Fitting a small helical binder to a mixed surface

How does a binder grip a surface where greasy side chains lie right beside charged ones? It has to cover the aromatic and aliphatic groups while leaving each nearby charge either a partner or access to water. That is the problem posed by this largely helical site on a Desulfotalea psychrophila protein annotated as related to a transcription regulator. All structures and effects on binding described here come from computer prediction, not experiment.

The target sequence is: MLSHPYLATKEIRSYSQKDSQRDRKRWYQAKATLDKKKNNKQNQQFMQDTYLEATSAILKTMGHPIRLKVLYLLLEGECSTGELLAQLQTSHPNLSQHLNILRAQGLVTSKRDHTFIRNSITDKRIRKMLIDLRSFFQPEQTNSK

The starting binder, a 72-residue miniprotein with three helices, is: SLKAEIEEYLDMLKALIRMMQAAGVGEAQVAFLIRERKRARRIAENSDDEEDLQKAINSLLNGMQIGINTLE

Computed backbone of the complex, before any changes:
Amino acid sequence: MLSHPYLATKEIRSYSQKDSQRDRKRWYQAKATLDKKKNNKQNQQFMQDTYLEATSAILKTMGHPIRLKVLYLLLEGECSTGELLAQLQTSHPNLSQHLNILRAQGLVTSKRDHTFIRNSITDKRIRKMLIDLRSFFQPEQTNSK
Amino acid sequence: SLKAEIEEYLDMLKALIRMMQAAGVGEAQVAFLIRERKRARRIAENSDDEEDLQKAINSLLNGMQIGINTLE
Repeated sequence: MLSHPYLATKEIRSYSQKDSQRDRKRWYQAKATLDKKKNNKQNQQFMQDTYLEATSAILKTMGHPIRLKVLYLLLEGECSTGELLAQLQTSHPNLSQHLNILRAQGLVTSKRDHTFIRNSITDKRIRKMLIDLRSFFQPEQTNSK
Repeated sequence: SLKAEIEEYLDMLKALIRMMQAAGVGEAQVAFLIRERKRARRIAENSDDEEDLQKAINSLLNGMQIGINTLE
């Protein structure tokens, strides 16, 4: 029975107390290492560049027209892949590739619902960023008219 | 050695990623850190150039800081 439900048992033990203790020791080591490196002028410049690199990576991922439109559609609610495809001028394989890119970057979460896949933006900070970005380019449409 | 330093930082970053996943925080940061850790490991496996190895070290230090900030 190679398909036996031992996977459910594995799910129950996903993060043990011993795993937590081991990781916390590494957390203290990481903290100590960073504190030691902060006493160097190069490390101060390096830390500022890190936030730019992380931000740049997210913006590069969002910067494709199809991917940005997918993200804006998902701000209005979760959508099936078919619902997204209906709103886009692209092929199913191409949309699937873009959804894979968005999932790999943590921007989109996909959940199986029987025969359909439901796509959503679950990270609240990403949702806020996209809402603010949309507002920035269309501020007069948010005014009370 | 620089490669030994990279191995130590790879382990520290892995622990931070697991802590973030367990706490359910920083999903986009987790995705970024997994990629950066993988990239740094490839550099350590495929290069002996000090400049490459130092860049990998800097990337790992960056990732560790992002992880700590997210967990705080």

Each round makes substitutions in the best design so far and is judged against it. Substituted residues always belong to the binder, and the partners they touch belong to the target.

What happens with proline in place of Arg35, which grazes the target's Ala104 and Gln105, and glycine in place of Ile68, which rests on its Trp27, Ala30 and Lys31? The pair is expected to reduce affinity. No reliable binding arrangement emerges. Both newcomers tend to destabilize helices, and glycine also strips away a hydrophobic contact, so either could be responsible.

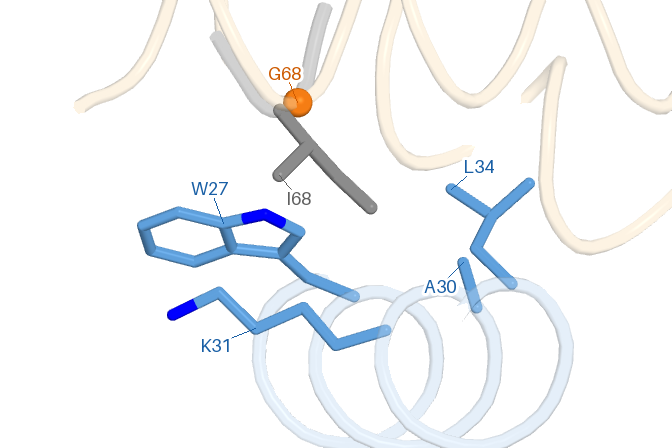
Glycine in place of Ile68 near the target's Trp27, Ala30 and Leu34, with the old side chain gray, the new residue orange and target residues blue. In every panel, a dashed line is a polar contact in that particular model; the description keeps to bonds found in a majority of the models.

How does the binder fare with aspartate in place of Glu27, glycine in place of Ala31, methionine in place of Leu61 and leucine in place of Glu72? The old residues respectively hydrogen-bond to the target's Thr122, brush its Gln105, lie against Leu34 and Lys37, and form a salt bridge with Lys31. Affinity is expected to fall. The binder's placement becomes uncertain, so contacts cannot show why.

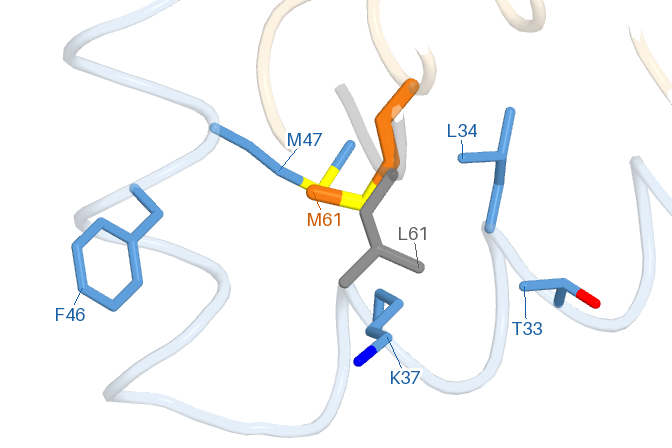
Methionine in place of Leu61, with the target's Leu34, Lys37 and Met47.

What about serine in place of Leu16, alanine in place of Gly26, and tyrosines in place of Leu61 and Ile66? Leu16 covers the target's Trp27 and Leu61 its Leu34 and Lys37, while the other two make only glancing contact. This set is expected to reduce affinity sharply. The model finds no convincing fit, perhaps because serine uncovers the tryptophan or the new rings crowd the interface.

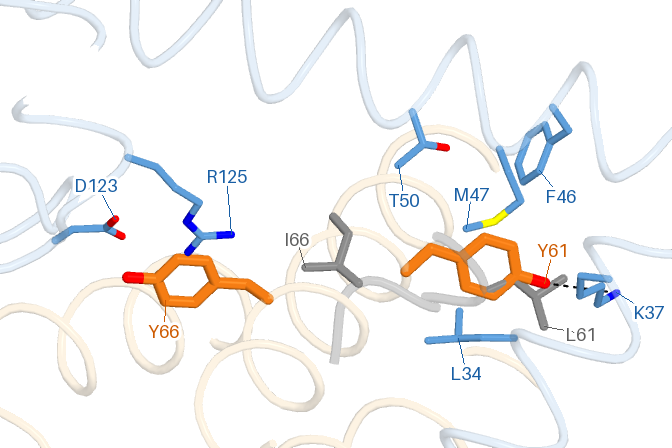
Tyrosines in place of Leu61 and Ile66, with the target's Leu34, Lys37, Met47 and Thr50.

Asn62 sits against the target's Phe46 and hydrogen-bonds to its Thr50. What follows from aspartate in place of Asn62, together with leucine in place of Glu72, the partner of the target's Lys31? The combination is expected to reduce affinity. Asp62 lies against Met47 without the hydrogen bond, and Leu72 forms no salt bridge. Either loss could matter, as could putting a charge among nonpolar groups.

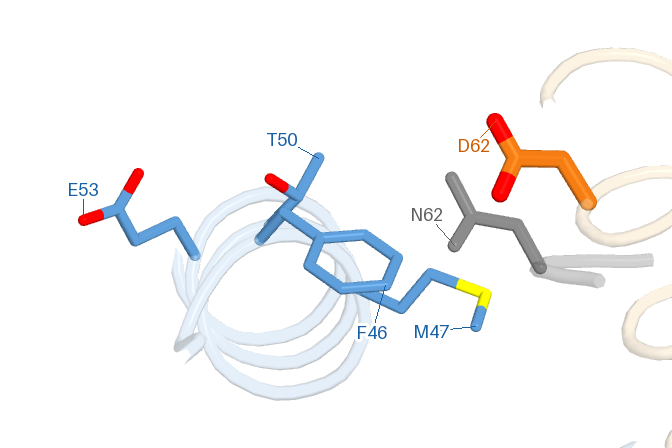
Aspartate in place of Asn62, with the target's Phe46, Met47 and Thr50.

What comes of glutamine in place of Met12, methionine in place of Phe32 and tyrosine in place of Ile68? The originals contact the target's Gln29 and Ala30, its Ala54, and its Trp27, Ala30 and Lys31, respectively. A large drop in affinity is expected. With no dependable model of the complex, the blame cannot be assigned.

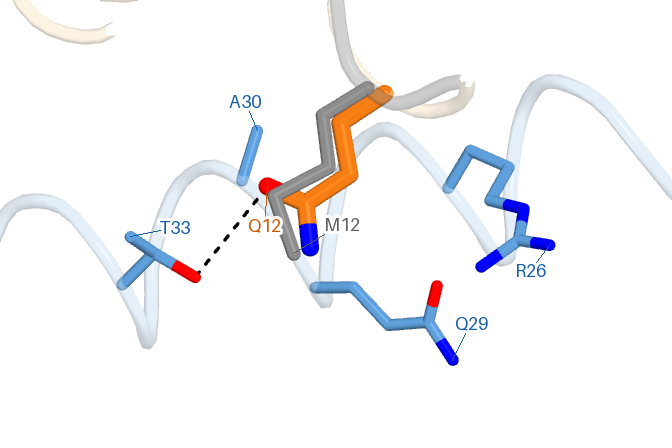
Glutamine in place of Met12, with the target's Gln29, Ala30 and Thr33.

In the binder's second helix, Ala28 touches the target's Ile126, and Gln29 hydrogen-bonds to its Arg125. What is the effect of valine in place of Ala28 and glutamate in place of Gln29? Together they are expected to enhance affinity greatly, and both are carried forward. Val28 reaches Ile58 and Asp123 as well as Ile126, and Glu29 forms a salt bridge with Arg125. Fuller packing and a matched charge are both plausible causes.

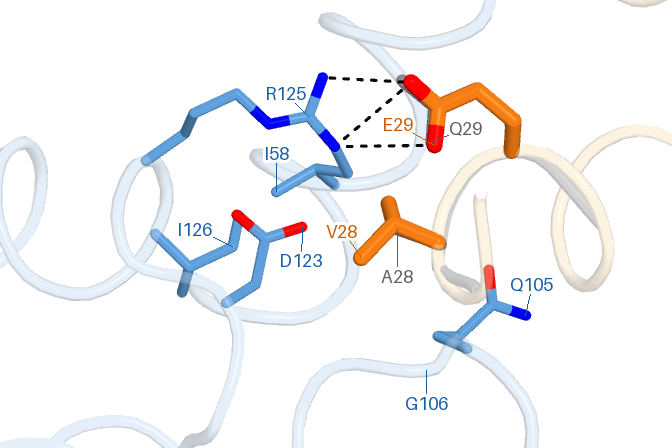
Valine in place of Ala28 and glutamate in place of Gln29, with the target's Ile58, Arg125 and Ile126.

How do tyrosine in place of Arg18, serine in place of Glu27, glutamate in place of Arg35 and valine in place of Leu61 work out? Arg18 pairs with the target's Asp123-distant Asp23 while lying near its like-charged Arg22, Leu61 leans on Lys37, and the others scarcely touch. They are expected to reduce affinity considerably. Val61 keeps its contact, but Tyr18 only skims the surface, making the lost salt bridge a likely contributor.

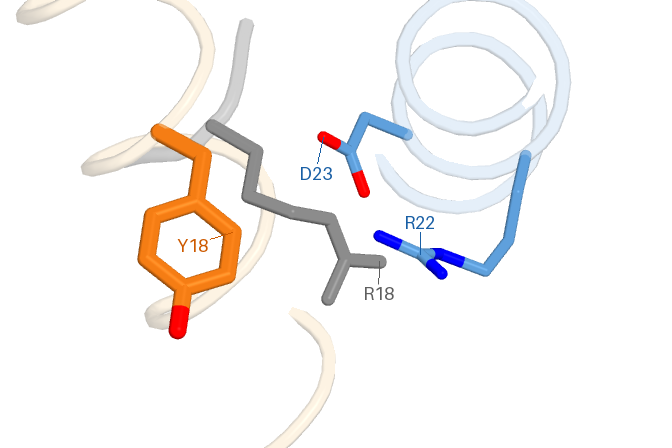
Tyrosine in place of Arg18, with the target's Arg22 and Asp23.

What about glutamine in place of Met12, glutamine in place of Ala31, methionine in place of Phe32 and aspartate in place of Glu72? Met12 lies on the target's Gln29 and Ala30, Ala31 on Gln105, and Phe32 on Glu53 and Ala54, while Glu72 now has no steady partner. The set is expected to enhance affinity, and all four are kept. Gln12 preserves its contacts, Gln31 adds Ala104, and Met32 settles against Thr50 and Tyr51. The binder's Glu29 also gains a hydrogen bond to Tyr51, so the second helix may be better seated. Gln12 and Met32 appeared in an earlier losing round, which casts suspicion on that round's Tyr68, though the background also differed.

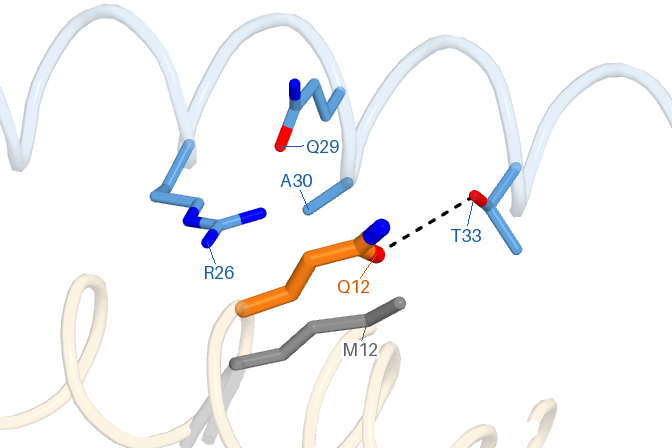
Glutamine in place of Met12, with the target's Arg26, Gln29 and Ala30.

Where do tyrosine in place of Gln12, alanine in place of Glu29, glutamate in place of Lys55 and threonine in place of Ser59 lead? Gln12 meets the target's Gln29 and Ala30, Glu29 holds its Tyr51 and Arg125, Ser59 touches Phe46, and Lys55 has no regular partner. Affinity is expected to decline steeply. The binder no longer docks convincingly. Alanine cannot make glutamate's polar bonds, and tyrosine may be too bulky at position 12.

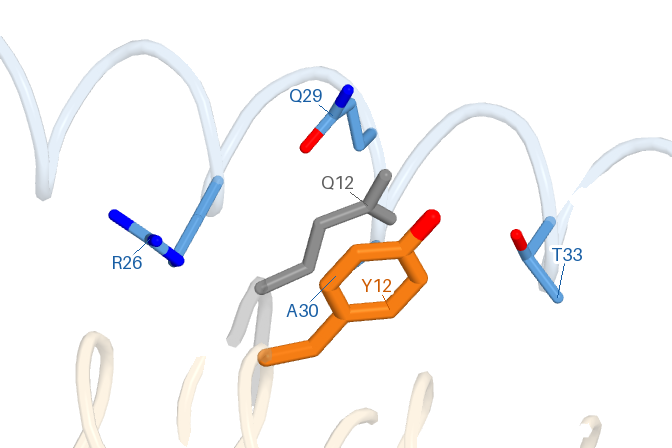
Tyrosine in place of Gln12, with the target's Gln29, Ala30 and Thr33.

Ala22 rests on the target's Tyr15, and Ser59 on its Phe46. What do arginine in place of Ala22 and alanine in place of Ser59 do? They are expected to leave affinity about the same, and neither is kept. Arg22 of the binder additionally reaches the target's Leu7, while Ala59 loosens its touch on Phe46. The effects may be small or may cancel.

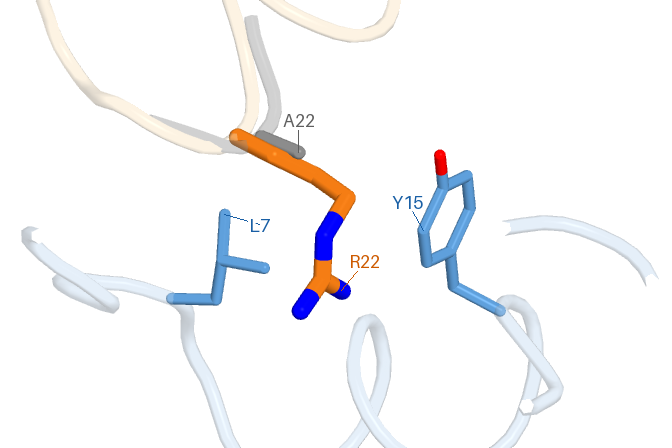
Arginine in place of Ala22, with the target's Leu7 and Tyr15.

What results from aspartate in place of Glu5, glycine in place of Glu27 and isoleucine in place of Ser59? Glu5 pairs with the target's Lys37, Glu27 hydrogen-bonds to Thr122 but lies near the negative Asp123, and Ser59 touches Phe46. These substitutions are expected to enhance affinity, and all are carried forward. The new residues make little contact themselves, although the binder's Leu61 regains the target's Leu34. Relief of repulsion from Asp123 may contribute, but the contacts explain this gain poorly.

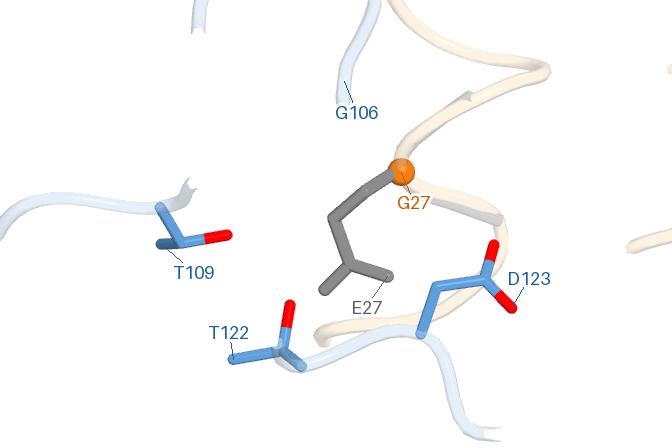
Glycine in place of Glu27, with the target's Gly106, Thr122 and Asp123.

Arg18 forms a salt bridge with the target's Asp23, and Glu29 with its Arg125. How does the design respond to methionine in place of Arg18 and arginine in place of Glu29? This is expected to reduce affinity substantially. Both bridges vanish, along with the bond to Tyr51, and Arg29 brings a positive charge up to Arg125. Charge mismatch is the likely explanation.

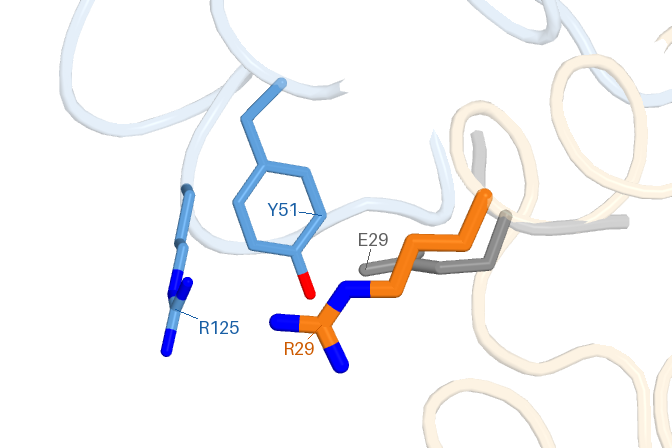
Arginine in place of Glu29, with the target's Tyr51 and Arg125.

What of phenylalanine in place of Val28, which nestles against the target's Ile58 and Ile126, and aspartate in place of Glu29, which engages Tyr51 and Arg125? Much weaker affinity is expected. Phe28 trades Ile126 for Ala54, and Asp29 keeps the salt bridge but misses Tyr51. The binder's Gln31 and Arg35 also lose the target's Ala104, suggesting that the ring may displace the helix.

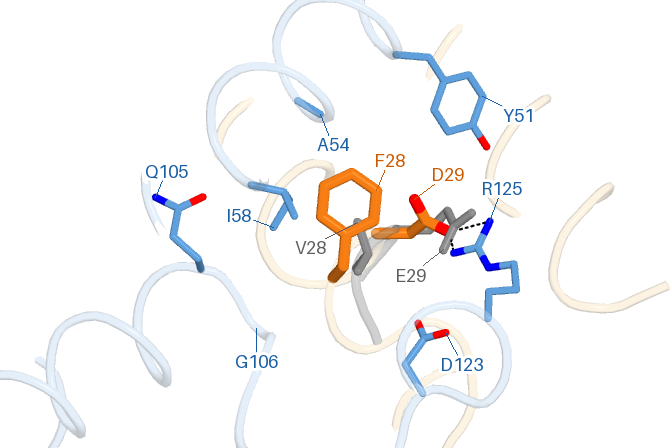
Phenylalanine in place of Val28 and aspartate in place of Glu29, with the target's Tyr51, Ala54, Ile58 and Arg125.

Arg35 now hydrogen-bonds to the backbone of the target's Ala104, while Leu71 just brushes its Trp27. What happens with glutamine in place of each? The change is expected to reduce affinity markedly. Gln35 finds no steady partner, and Gln71 remains marginal. Arginine's reach to the backbone probably matters, though Leu71 might also support the binder's fold.

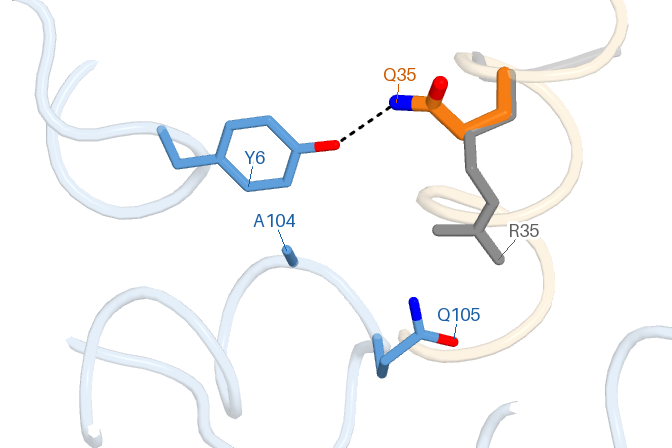
Glutamine in place of Arg35, with the target's Ala104 and Gln105.

What about histidine in place of Val28, valine in place of Met32, valine in place of Asn58 and tryptophan in place of Leu71? Val28 contacts the target's Ile58 and Ile126, and Met32 spans Thr50, Tyr51 and Ala54, while the others are peripheral. A large loss of affinity is expected. No trustworthy complex is predicted. A polar ring may suit the isoleucines poorly, and valine lacks methionine's reach.

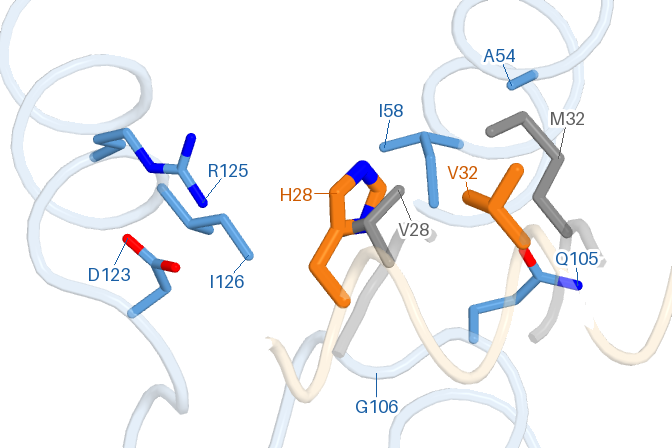
Histidine in place of Val28 and valine in place of Met32, with the target's Ala54, Ile58 and Ile126.

How do aspartate in place of Glu29, the partner of the target's Tyr51 and Arg125, and glutamate in place of Arg35, the partner of its Ala104, perform? They are expected to reduce affinity greatly. Asp29 again reaches Arg125 but not Tyr51, and Glu35 has no stable contact. Length as well as charge seems to count at position 29, and a carboxylate at 35 cannot donate a hydrogen bond to a backbone carbonyl.

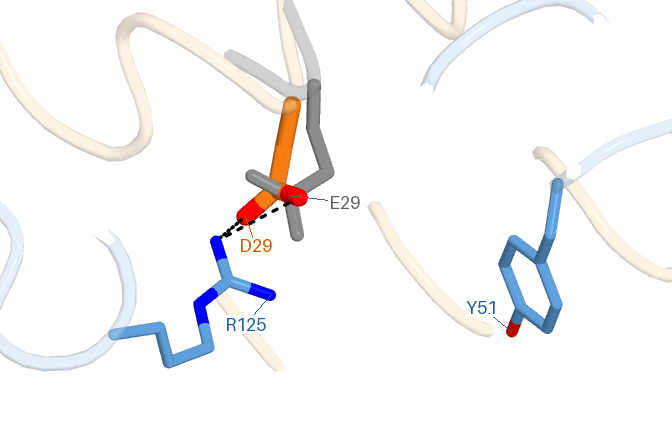
Aspartate in place of Glu29, with the target's Tyr51 and Arg125.

What follows from alanine in place of Gly27, histidine in place of Gln31 and serine in place of Asn62? Gly27 hardly meets the target, Gln31 lies along its Ala104, Gln105 and Gly106, and Asn62 touches Phe46 while hydrogen-bonding to Thr50 and the Met47 backbone. Affinity is expected to drop sharply. Ala27 stays marginal, and His31 gains a bond to the Arg103 backbone but leaves Ala104. Ser62 keeps only Phe46, and its lost hydrogen bonds may outweigh that gain.

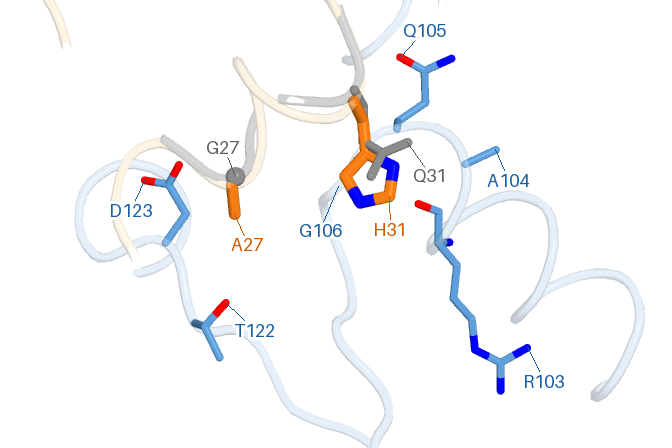
Histidine in place of Gln31 and alanine in place of Gly27, with the target's Arg103, Gln105, Gly106 and Asp123.

What comes of methionine in place of Glu29, leucine in place of Arg35, valine in place of Leu61 and histidine in place of Asp72? The first three engage the target's Tyr51 and Arg125, its Ala104, and its Leu34 and Lys37, while Asp72 is free. The set is expected to reduce affinity severely. Met29 still lies on Tyr51 without the polar bonds, Leu35 loses the backbone bond, and Val61 falls short of Leu34. Nonpolar contact seems a poor replacement for these polar links.

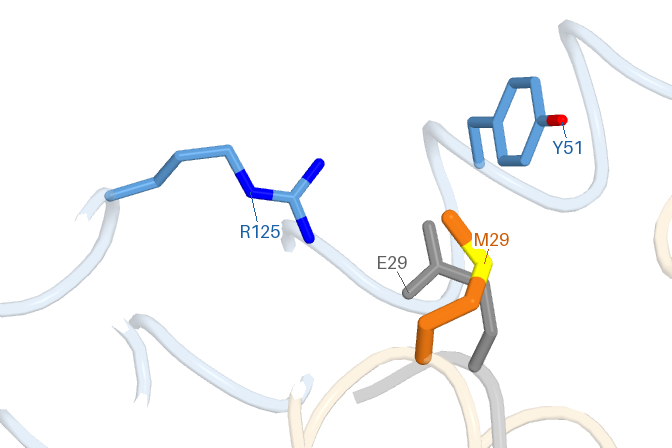
Methionine in place of Glu29, with the target's Tyr51 and Arg125.

What about leucine in place of Ala22, leucine in place of Gln65 and asparagine in place of Asp72? Ala22 touches the target's Tyr15, Gln65 its Leu34 and Met47, and Asp72 nothing consistently. These are expected to reduce affinity by a wide margin. Both leucines retain the old partners, while the binder's Arg18 loses packing on the target's Asp23 and Met32 loses Ala54. Such modest shifts do not clearly explain so large an effect.

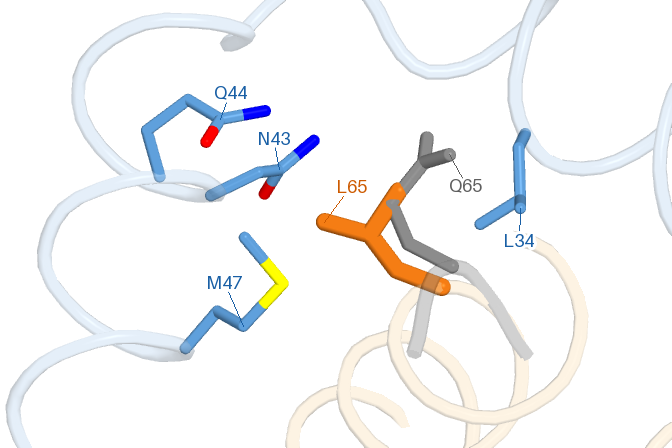
Leucine in place of Gln65, with the target's Leu34 and Met47.

The best design overall is the one from the round that introduced Asp5, Gly27 and Ile59. It also carries Gln12, Val28, Glu29, Gln31, Met32 and Asp72, has a confidently modelled interface, and is expected to bind far more tightly than the starting binder.

Its sequence is: SLKADIEEYLDQLKALIRMMQAAGVGGVEVQMLIRERKRARRIAENSDDEEDLQKAINILLNGMQIGINTLD

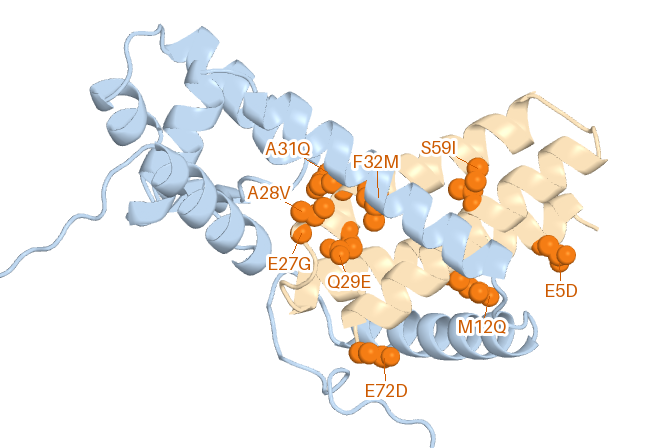
The final complex, with the target pale blue, the binder pale orange and side chains that differ from the start as orange spheres.

What, then, does this target want? Substitutions came in groups, so individual preferences are inferred. On the binder's second helix, the predictions favor a compact hydrophobic residue at 28 against the target's Ile58 and Ile126, and glutamate at 29, long enough to join Tyr51 as well as Arg125. They also favor glutamine at 31 along the target's Ala104 to Gly106, flexible methionine at 32 across Thr50, Tyr51 and Ala54, and arginine at 35 reaching the Ala104 backbone.

On the flanking helices, the favored design keeps Arg18 paired with the target's Asp23, Asp11 with its Arg26, and Asn62 bonded to its Thr50 and Met47 backbone. The binder's Leu16, Met19 and Ile68 cover the target's Trp27, while Leu61 covers Leu34. The predictions discourage rings at binder positions 12, 28 and 68, helix breakers at 35 and 68, a shortened, neutral or positive side chain at 29, and trading well-placed polar bonds for extra hydrophobic surface.